The surface this binder covers is built from helices, where aromatic and small hydrophobic side chains lie among polar and charged ones. It belongs to a DUF2288 domain-containing protein from Gammaproteobacteria.

Here is the target's sequence: MYKENHGESNLNLIMNEENLTTRQRFEKELGQISFQELQKFFAKGMMIMVSDQLPIIDVAMSLHDDDVQQIQQWIDDEQVVRAHDEHAKEWVVSRTEFNAVTVAPWVLVQEIHNEE

And here is our starting design, a minibinder of 84 residues: MTEEELKRIIERVLKEYGIKEYEIRVLEVPDFVFIYVLLPGGRVVAVLNYEREKLTEEAVRRDFREQLLEFLREEAEEELLNNN

Predicted starting complex, target first:
């Protein structure tokens, strides 16, 4: 048998290799990206900053699932913020990079803190 | 260079290609200048980035024309694929 440890491992193996859940797809997509690569999303107004206090994948899932009430609560709490020109000016000076995930048409970002 | 001078350079190139509807955004910080050019429908034609000390009229005109031509080529290719 090709099982590793659990009796249900055949089904789990197939899911892990061929049919990722939506959350798993976001987790695999999550990656490091520079502001330069994000500039077109910023120019369209589609770049969304996520507070360091929130799991970015949870926010992605709420957007994907159209959980309007949860999204509005995060916006009201300033934990989810659309990027503005003042942010972009700071990011260029600081050469900021992000962990990012796409939930079309949005890109969600969290700043990667560099040692300074 | 001023924001108005930058916009005039961009507008001149846009007129060369018959483009009459657009938005030009200029973002400036002490050391850098960014120029975004958009067409209706949220289409981003160009993103130009310059260190302020390297900013010249020739660089802006050349770089924008190149990005505009690339954008137009990609739009034409997309249209051909959709017709087939």
């Amino acid at each position: 048998m090709y099982k590793e440890n659990h009796g249900e491992s055949n089904l789990n193996l197939i899911m892990n290799e061929e049919n990722l859940t939506t959350r798993q797809r976001f987790e695999k997509e999550l990656g490091q990206i520079s502001f330069q690569e994000l500039q077109k999303f910023f120019a369209k107004g589609m770049m969304i900053m996520v507070s360091d206090q929130l799991p970015i994948i949870d926010v992605a899932m709420s957007l994907h699932d159209d959980d309007v009430q949860q999204i509005q609560q995060w916006i009201d709490d300033e934990q989810v913020v659309r990027a503005h020109d003042e942010h972009a000016k700071e990011w260029v000076v600081s050469r900021t990079e992000f962990n990012a995930v796409t939930v079309a048409p949005w890109v969600l970002v969290q700043e990667i803190h560099n040692e300074e | 260079m001023t924001e108005e001078e930058l916009k005039r350079i961009i507008e001149r190139v846009l007129k060369e290609y018959g483009i009459k509807e657009y938005e030009i955004r200029v973002l400036e910080v002490p050391d850098f200048v960014f120029i975004y050019v958009l067409l209706p429908g949220g289409r981003v034609v160009a993103v130009l980035n310059y260190e302020r000390e390297k900013l010249t009229e020739e660089a802006v005109r050349r770089d924008f024309r190149e990005q505009l031509l690339e954008f137009l080529r990609e739009e034409a290719e997309e249209e051909l694929l959709n017709n087939n």

Every structure we discuss, and every gain, loss or tie, is a computed estimate rather than a measurement. Each design is made from the current lead, meaning the best one so far, and is compared with it. Replacements are always in the binder. We begin with the starting design as the lead, although it cannot be placed on the target with confidence.

## Design 1: position 36

In terms of predicted binding, Y to N at position 36 is a step backward from the current lead. The replacement trades a large aromatic ring on the second strand for a short polar amide. Neither version has a reliable position on the target, so contacts cannot explain the difference. We keep Y36.

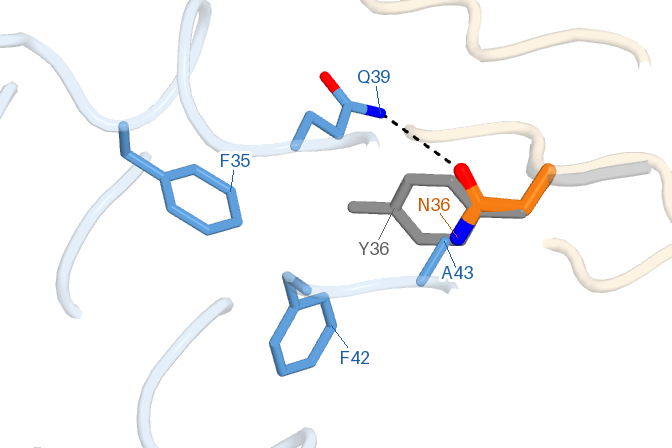
Y to N at binder position 36, with the old side chain in gray, the new one in orange, and target residues F35, Q39, F42 and A43 in blue. Only one of the repeated predictions is pictured each time, with dashes for its possible hydrogen bonds; some don't hold up in repeat predictions, and the text doesn't count them.

## Design 2: positions 27 and 31

Introduced into the current lead, L to I at position 27 and D to E at position 31 produce a predicted gain in binding. We now have a complex we can interpret. On the first strand, I27 rests against the target's F42, D85 and K89, while E31, in a loop, only grazes the target's V93. Isoleucine branches close to the backbone and generally suits strands, which may help, but we cannot divide the credit between the two replacements. Both go forward.

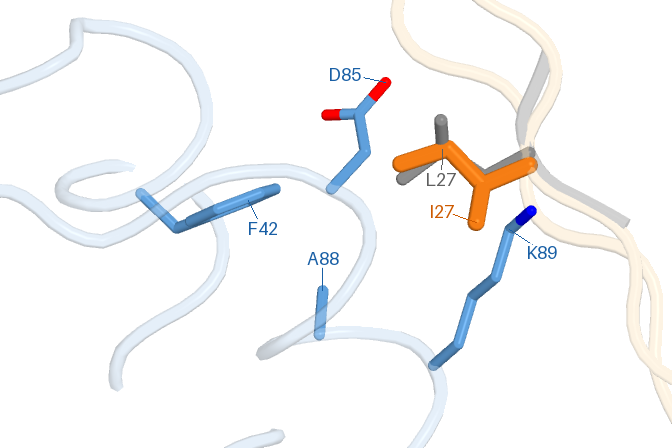
L to I at position 27, with target residues F42, D85, A88 and K89.

## Design 3: position 42

In this binder, G to T at position 42 is expected to boost binding. This loop residue just brushes the target's K44 both before and after, so the contacts offer no explanation. Glycine is unusually flexible, and replacing it may steady the loop. T42 joins the lead.

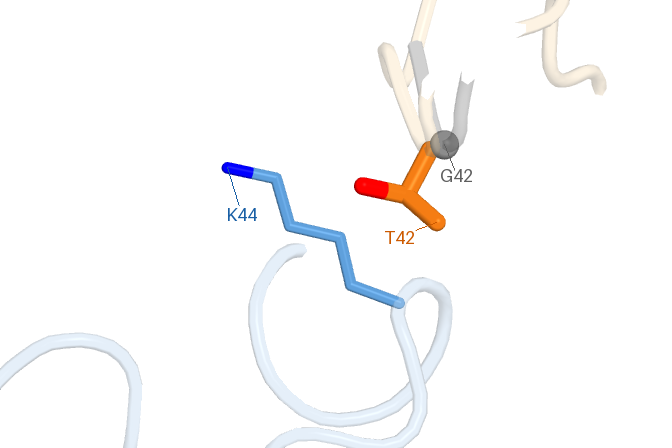
G to T at position 42, beside the target's K44.

## Design 4: position 29

For modelled binding, V to M at position 29 is a step backward. V29, on the first strand, sits against the target's K89 and V93. Methionine still meets K89 but exchanges V93 for the target's V92. The compact valine probably fits this spot better than a long, flexible chain does, and it stays.

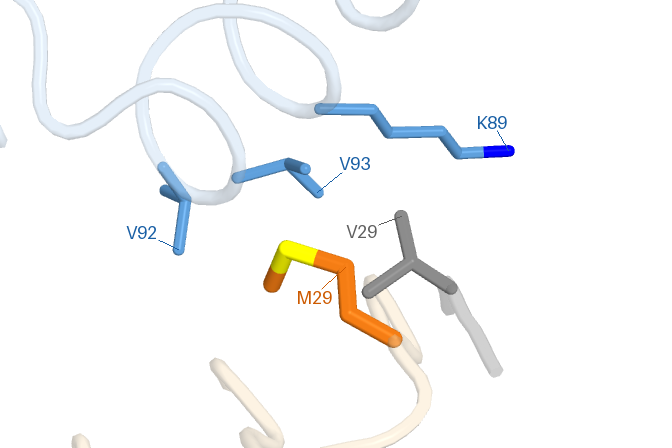
V to M at position 29, with target residues K89, V92 and V93.

## Design 5: position 42

Put into the current lead, T to Y at position 42 produces essentially no net change in predicted binding. Where threonine lightly touches the target's K44, tyrosine lies against the target's M46. Perhaps the cost of holding a large ring in place offsets that packing. A new contact need not mean a better design, and we stay with T42.

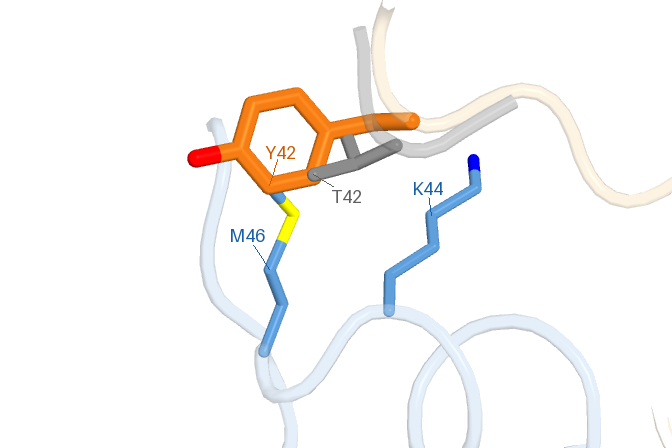
T to Y at position 42, with target residues K44 and M46.

## Design 6: positions 28 and 38

In this binder, E to K at position 28 with L to V at position 38 sharply reduces computed binding. In the lead, E28 on the first strand skims the target's K89, and L38 on the second skims the target's A43. The variant has no dependable placement. A positive charge near a lysine could be repelled, and valine may fill leucine's space poorly, but the effects are not separated. Neither replacement is kept.

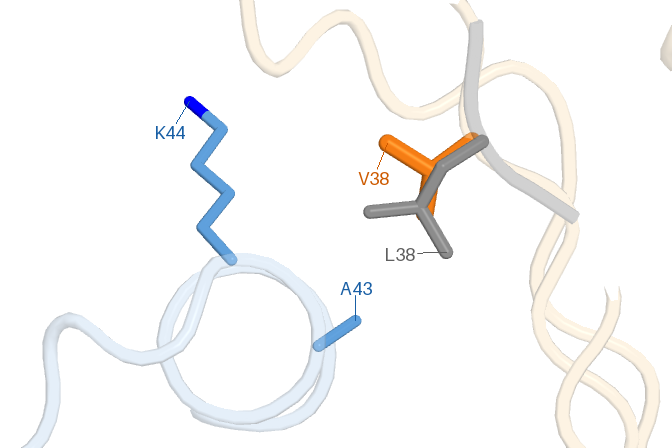
L to V at position 38, with target residues A43 and K44.

## Design 7: positions 38 and 49

In terms of predicted binding, L to F at position 38 with N to S at position 49 is a long step backward. Beforehand, L38 lies at the edge of the target's A43, and N49, on the third strand, hydrogen bonds to the target's Q39. Afterward, the binder's position is uncertain. The ring may be too bulky, the serine too short, or both. The lead is unchanged.

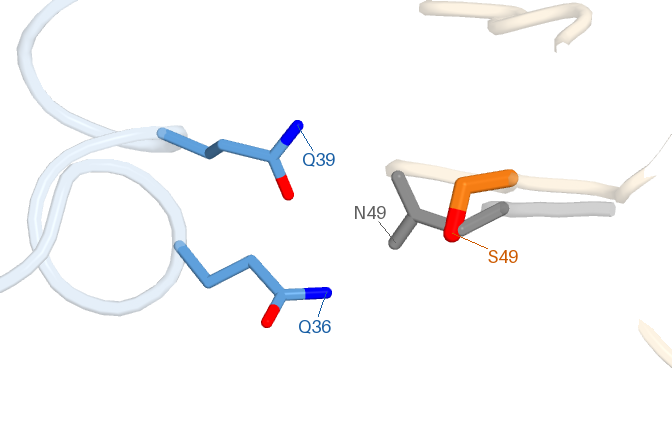
N to S at position 49, with target residues Q36 and Q39.

## Design 8: positions 28 and 34

Introduced together, E to P at position 28 and F to Y at position 34 produce a large loss in modelled binding. The lead has E28 just reaching the target's K89, and F34, on the second strand, against the target's V92. No convincing complex emerges for the variant. Proline lacks the backbone hydrogen that strands use to pair, and tyrosine brings a hydroxyl to a hydrophobic contact. Either could be responsible, and we leave both behind.

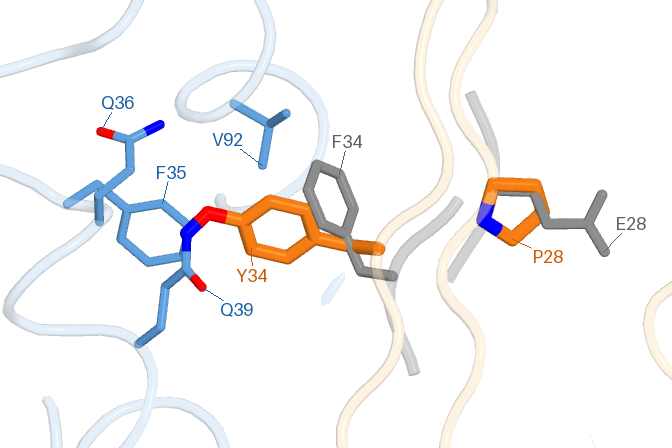
F to Y at position 34 and E to P at position 28, with target residues F35, Q36, Q39 and V92.

## Design 9: position 38

Here, L to Q at position 38 reduces predicted binding. Glutamine turns a glancing contact with the target's A43 into a hydrogen bond to its backbone, and the binder's V44 also gains contact with that alanine. But look at what happens elsewhere: the binder's I27 loses its packing against the target's F42, and the binder's Y36 loses its packing against the target's Q39. The new bond seems not to repay those losses, so L38 remains.

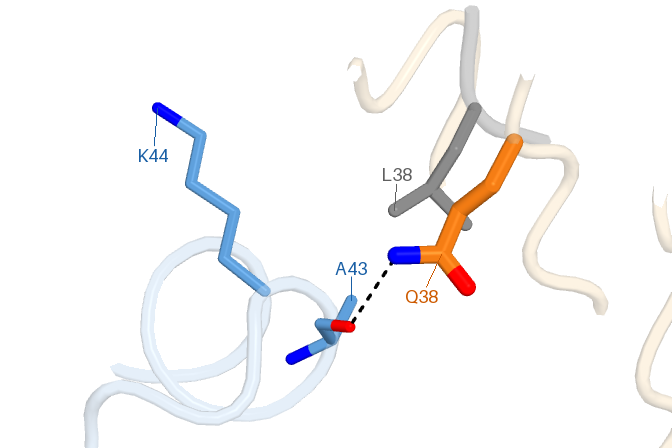
L to Q at position 38, with target residues A43 and K44.

## Design 10: position 47

For computed binding, V to H at position 47 is a major setback. V47, on the third strand, leans on the target's Q39, and with histidine there the binder cannot be reliably positioned. The larger, more polar ring plausibly crowds a glutamine that the binder's Y36 and N49 also engage. We keep valine.

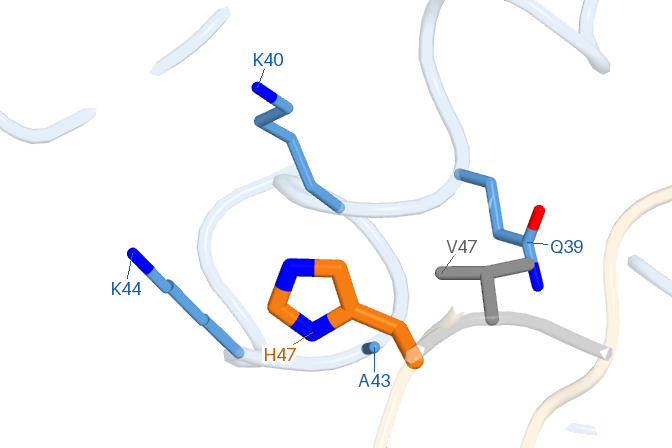
V to H at position 47, with target residues Q39, K40, A43 and K44.

## Design 11: position 36

Made in the current lead, Y to F at position 36 produces a steep loss in predicted binding. Y36 lies across the target's Q39, F42 and A43 and hydrogen bonds to that glutamine. Phenylalanine keeps the ring and gives up only the hydroxyl, yet the arrangement of the complex becomes doubtful. This suggests that the hydrogen bond is an important anchor. Tyrosine stays.

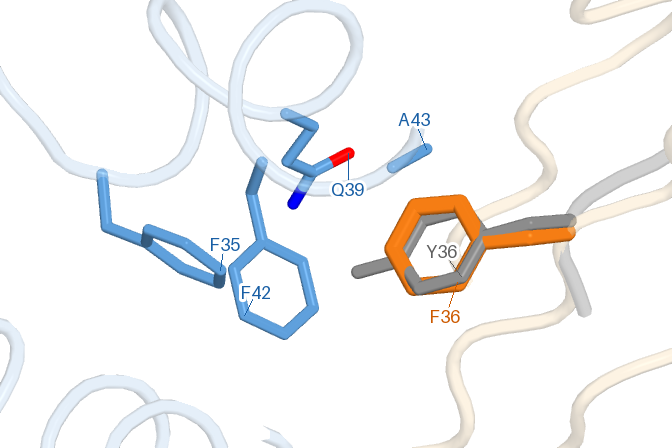
Y to F at position 36, with target residues F35, Q39, F42 and A43.

## Design 12: positions 44 and 49

In this binder, V to Y at position 44 with N to T at position 49 lowers expected binding. On the third strand, V44 nestles against the target's K40 and K44, and N49 bonds to the target's Q39. Neither new residue holds a consistent contact. The binder's L38 now meets the target's K44, and the binder's V45 meets both lysines, apparently without making up the difference. We drop the pair.

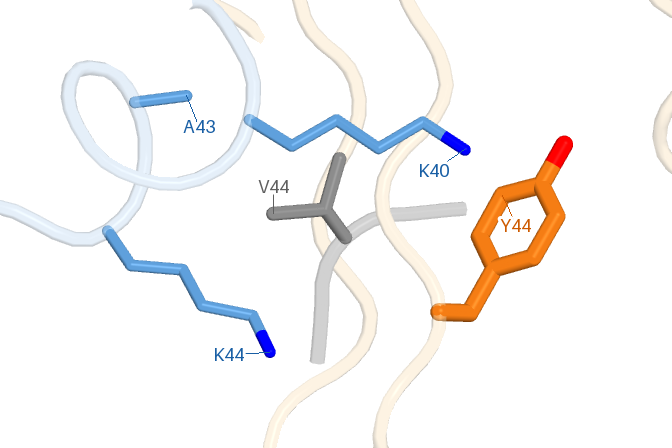
V to Y at position 44, with target residues K40, A43 and K44.

## Design 13: position 27

In terms of modelled binding, I to D at position 27 falls far behind the current lead. Isoleucine fits against the target's F42, D85 and K89, whereas aspartate leaves us without a trustworthy complex. You might expect the lysine to welcome an acid, but aspartate removes hydrophobic surface beside the phenylalanine and brings like charge toward the target's D85. Those costs probably dominate, and I27 is retained.

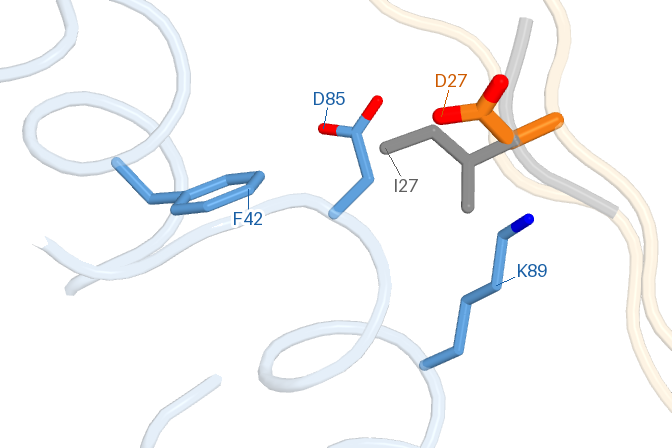
I to D at position 27, with target residues F42, D85 and K89.

## Design 14: positions 29 and 47

Introduced into the current lead, V to D at position 29 and V to N at position 47 produce a heavy loss in predicted binding. The first valine rests on the target's K89 and V93, and the second on its Q39. With both made polar, the binder finds no clear seat. Lost hydrophobic packing is a reasonable guess, though we cannot say which site matters more. Both valines stay.

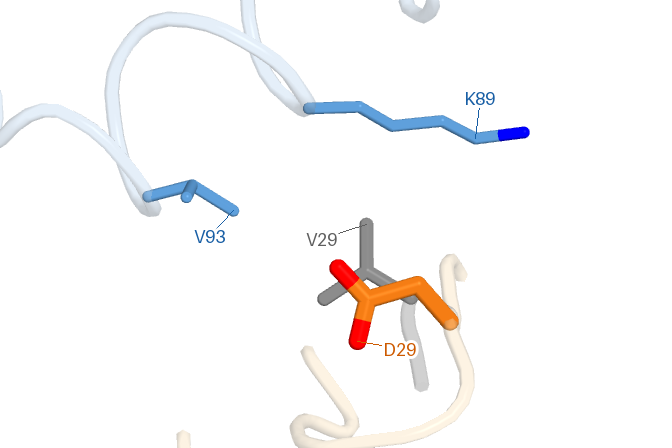
V to D at position 29, with the variant laid onto the earlier design's pose beside target residues K89 and V93.

## Design 15: position 42

In this binder, T to P at position 42 boosts computed binding. Threonine's faint contact with the target's K44 becomes real packing with proline. The ring offers a nonpolar surface to the lysine's carbon chain and also restricts the backbone, which fits the idea that this loop benefits from less freedom. P42 enters the lead.

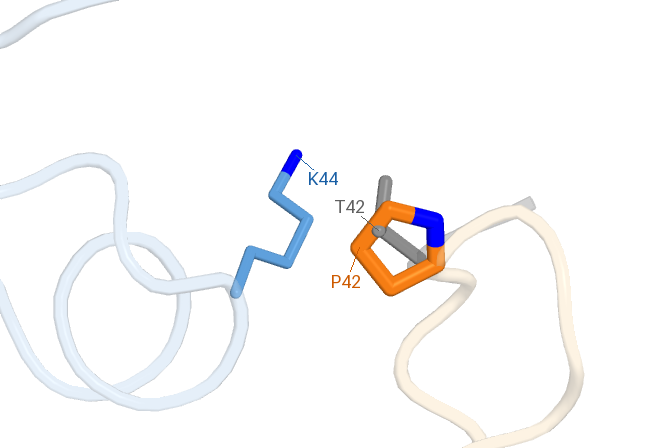
T to P at position 42, beside the target's K44.

## Design 16: position 49

For predicted binding, N to S at position 49, this time alone, is a step backward. Asparagine hydrogen bonds to the target's Q39, while serine, presumably too short, makes no lasting contact. The loss is milder than in design 7, hinting that phenylalanine at binder position 38 added to that one, although the lead has since changed. We keep N49.

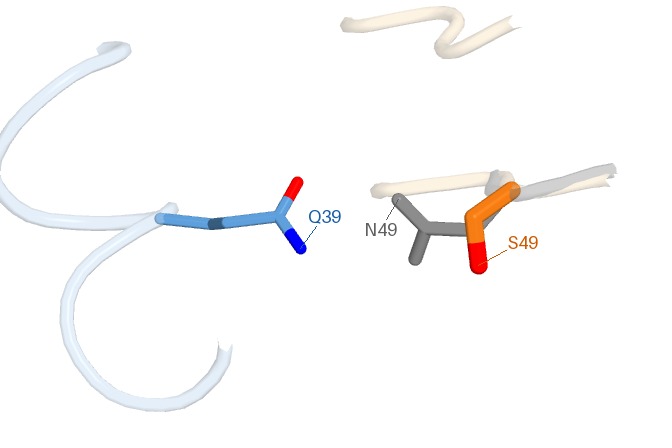
N to S at position 49, beside the target's Q39.

## Design 17: positions 32 and 34

Introduced into the current lead, F to M at position 32 and F to L at position 34 produce a large gain in predicted binding. Both positions are on the second strand, and both press against the target's V92 before and after, so the contacts do not explain the gain. Slimmer side chains may settle around that valine more easily than aromatic rings do. The credit belongs to the pair, and both are kept.

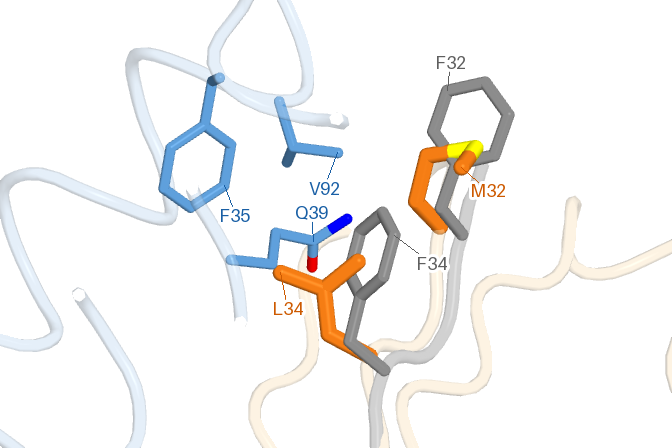
F to L at position 34 and F to M at position 32, with target residues F35, Q39 and V92.

## The whole interface

Design 17 is the best of the series, and its predicted binding is far better than that of the start. It carries I27, E31, M32, L34 and P42, and its interface is modelled with confidence.

Here is its sequence: MTEEELKRIIERVLKEYGIKEYEIRVIEVPEMVLIYVLLPGPRVVAVLNYEREKLTEEAVRRDFREQLLEFLREEAEEELLNNN

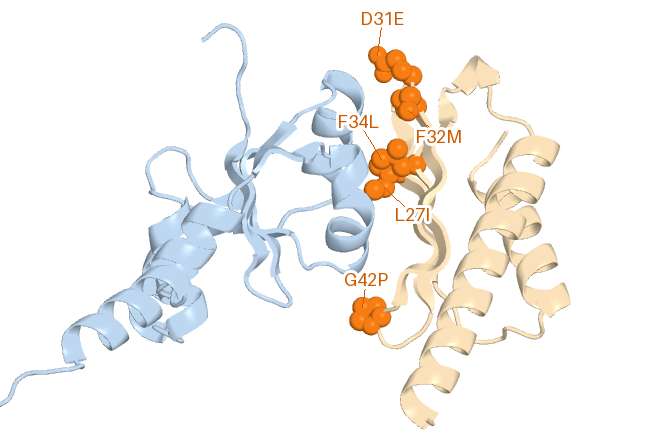
The whole final complex, with the target in pale blue, the binder in pale orange, and side chains that differ from the start as orange spheres.

So what does this target want? The predictions favor a binder whose strands surround the target's Q39, with a tyrosine at position 36 and an asparagine at 49 for hydrogen bonding, and a compact valine at 47 for packing. The tyrosine also covers the target's F42 and A43. In the model, the binder's R25 adds a salt bridge to the target's D85 and a hydrogen bond to the backbone of its A43, though no design tests that arginine.

Around this center, the predictions favor nonpolar side chains of modest size. That means isoleucine at 27 against the target's F42, D85 and K89, valine at 29 against its K89 and V93, and methionine at 32 together with leucine at 34 against its V92. Proline at 42 and valine at 44 meet the target's K44, with the valine also reaching its K40, and leucine remains the preferred residue at 38.

The predictions argue against removing the hydroxyl at binder position 36, shortening 49, putting an acid at 27, or using the larger methionine at 29 or histidine at 47. Changes at 28 deserve caution, although they are seen only in pairs. Above all, they favor preserving the existing packing over adding a contact that disturbs it.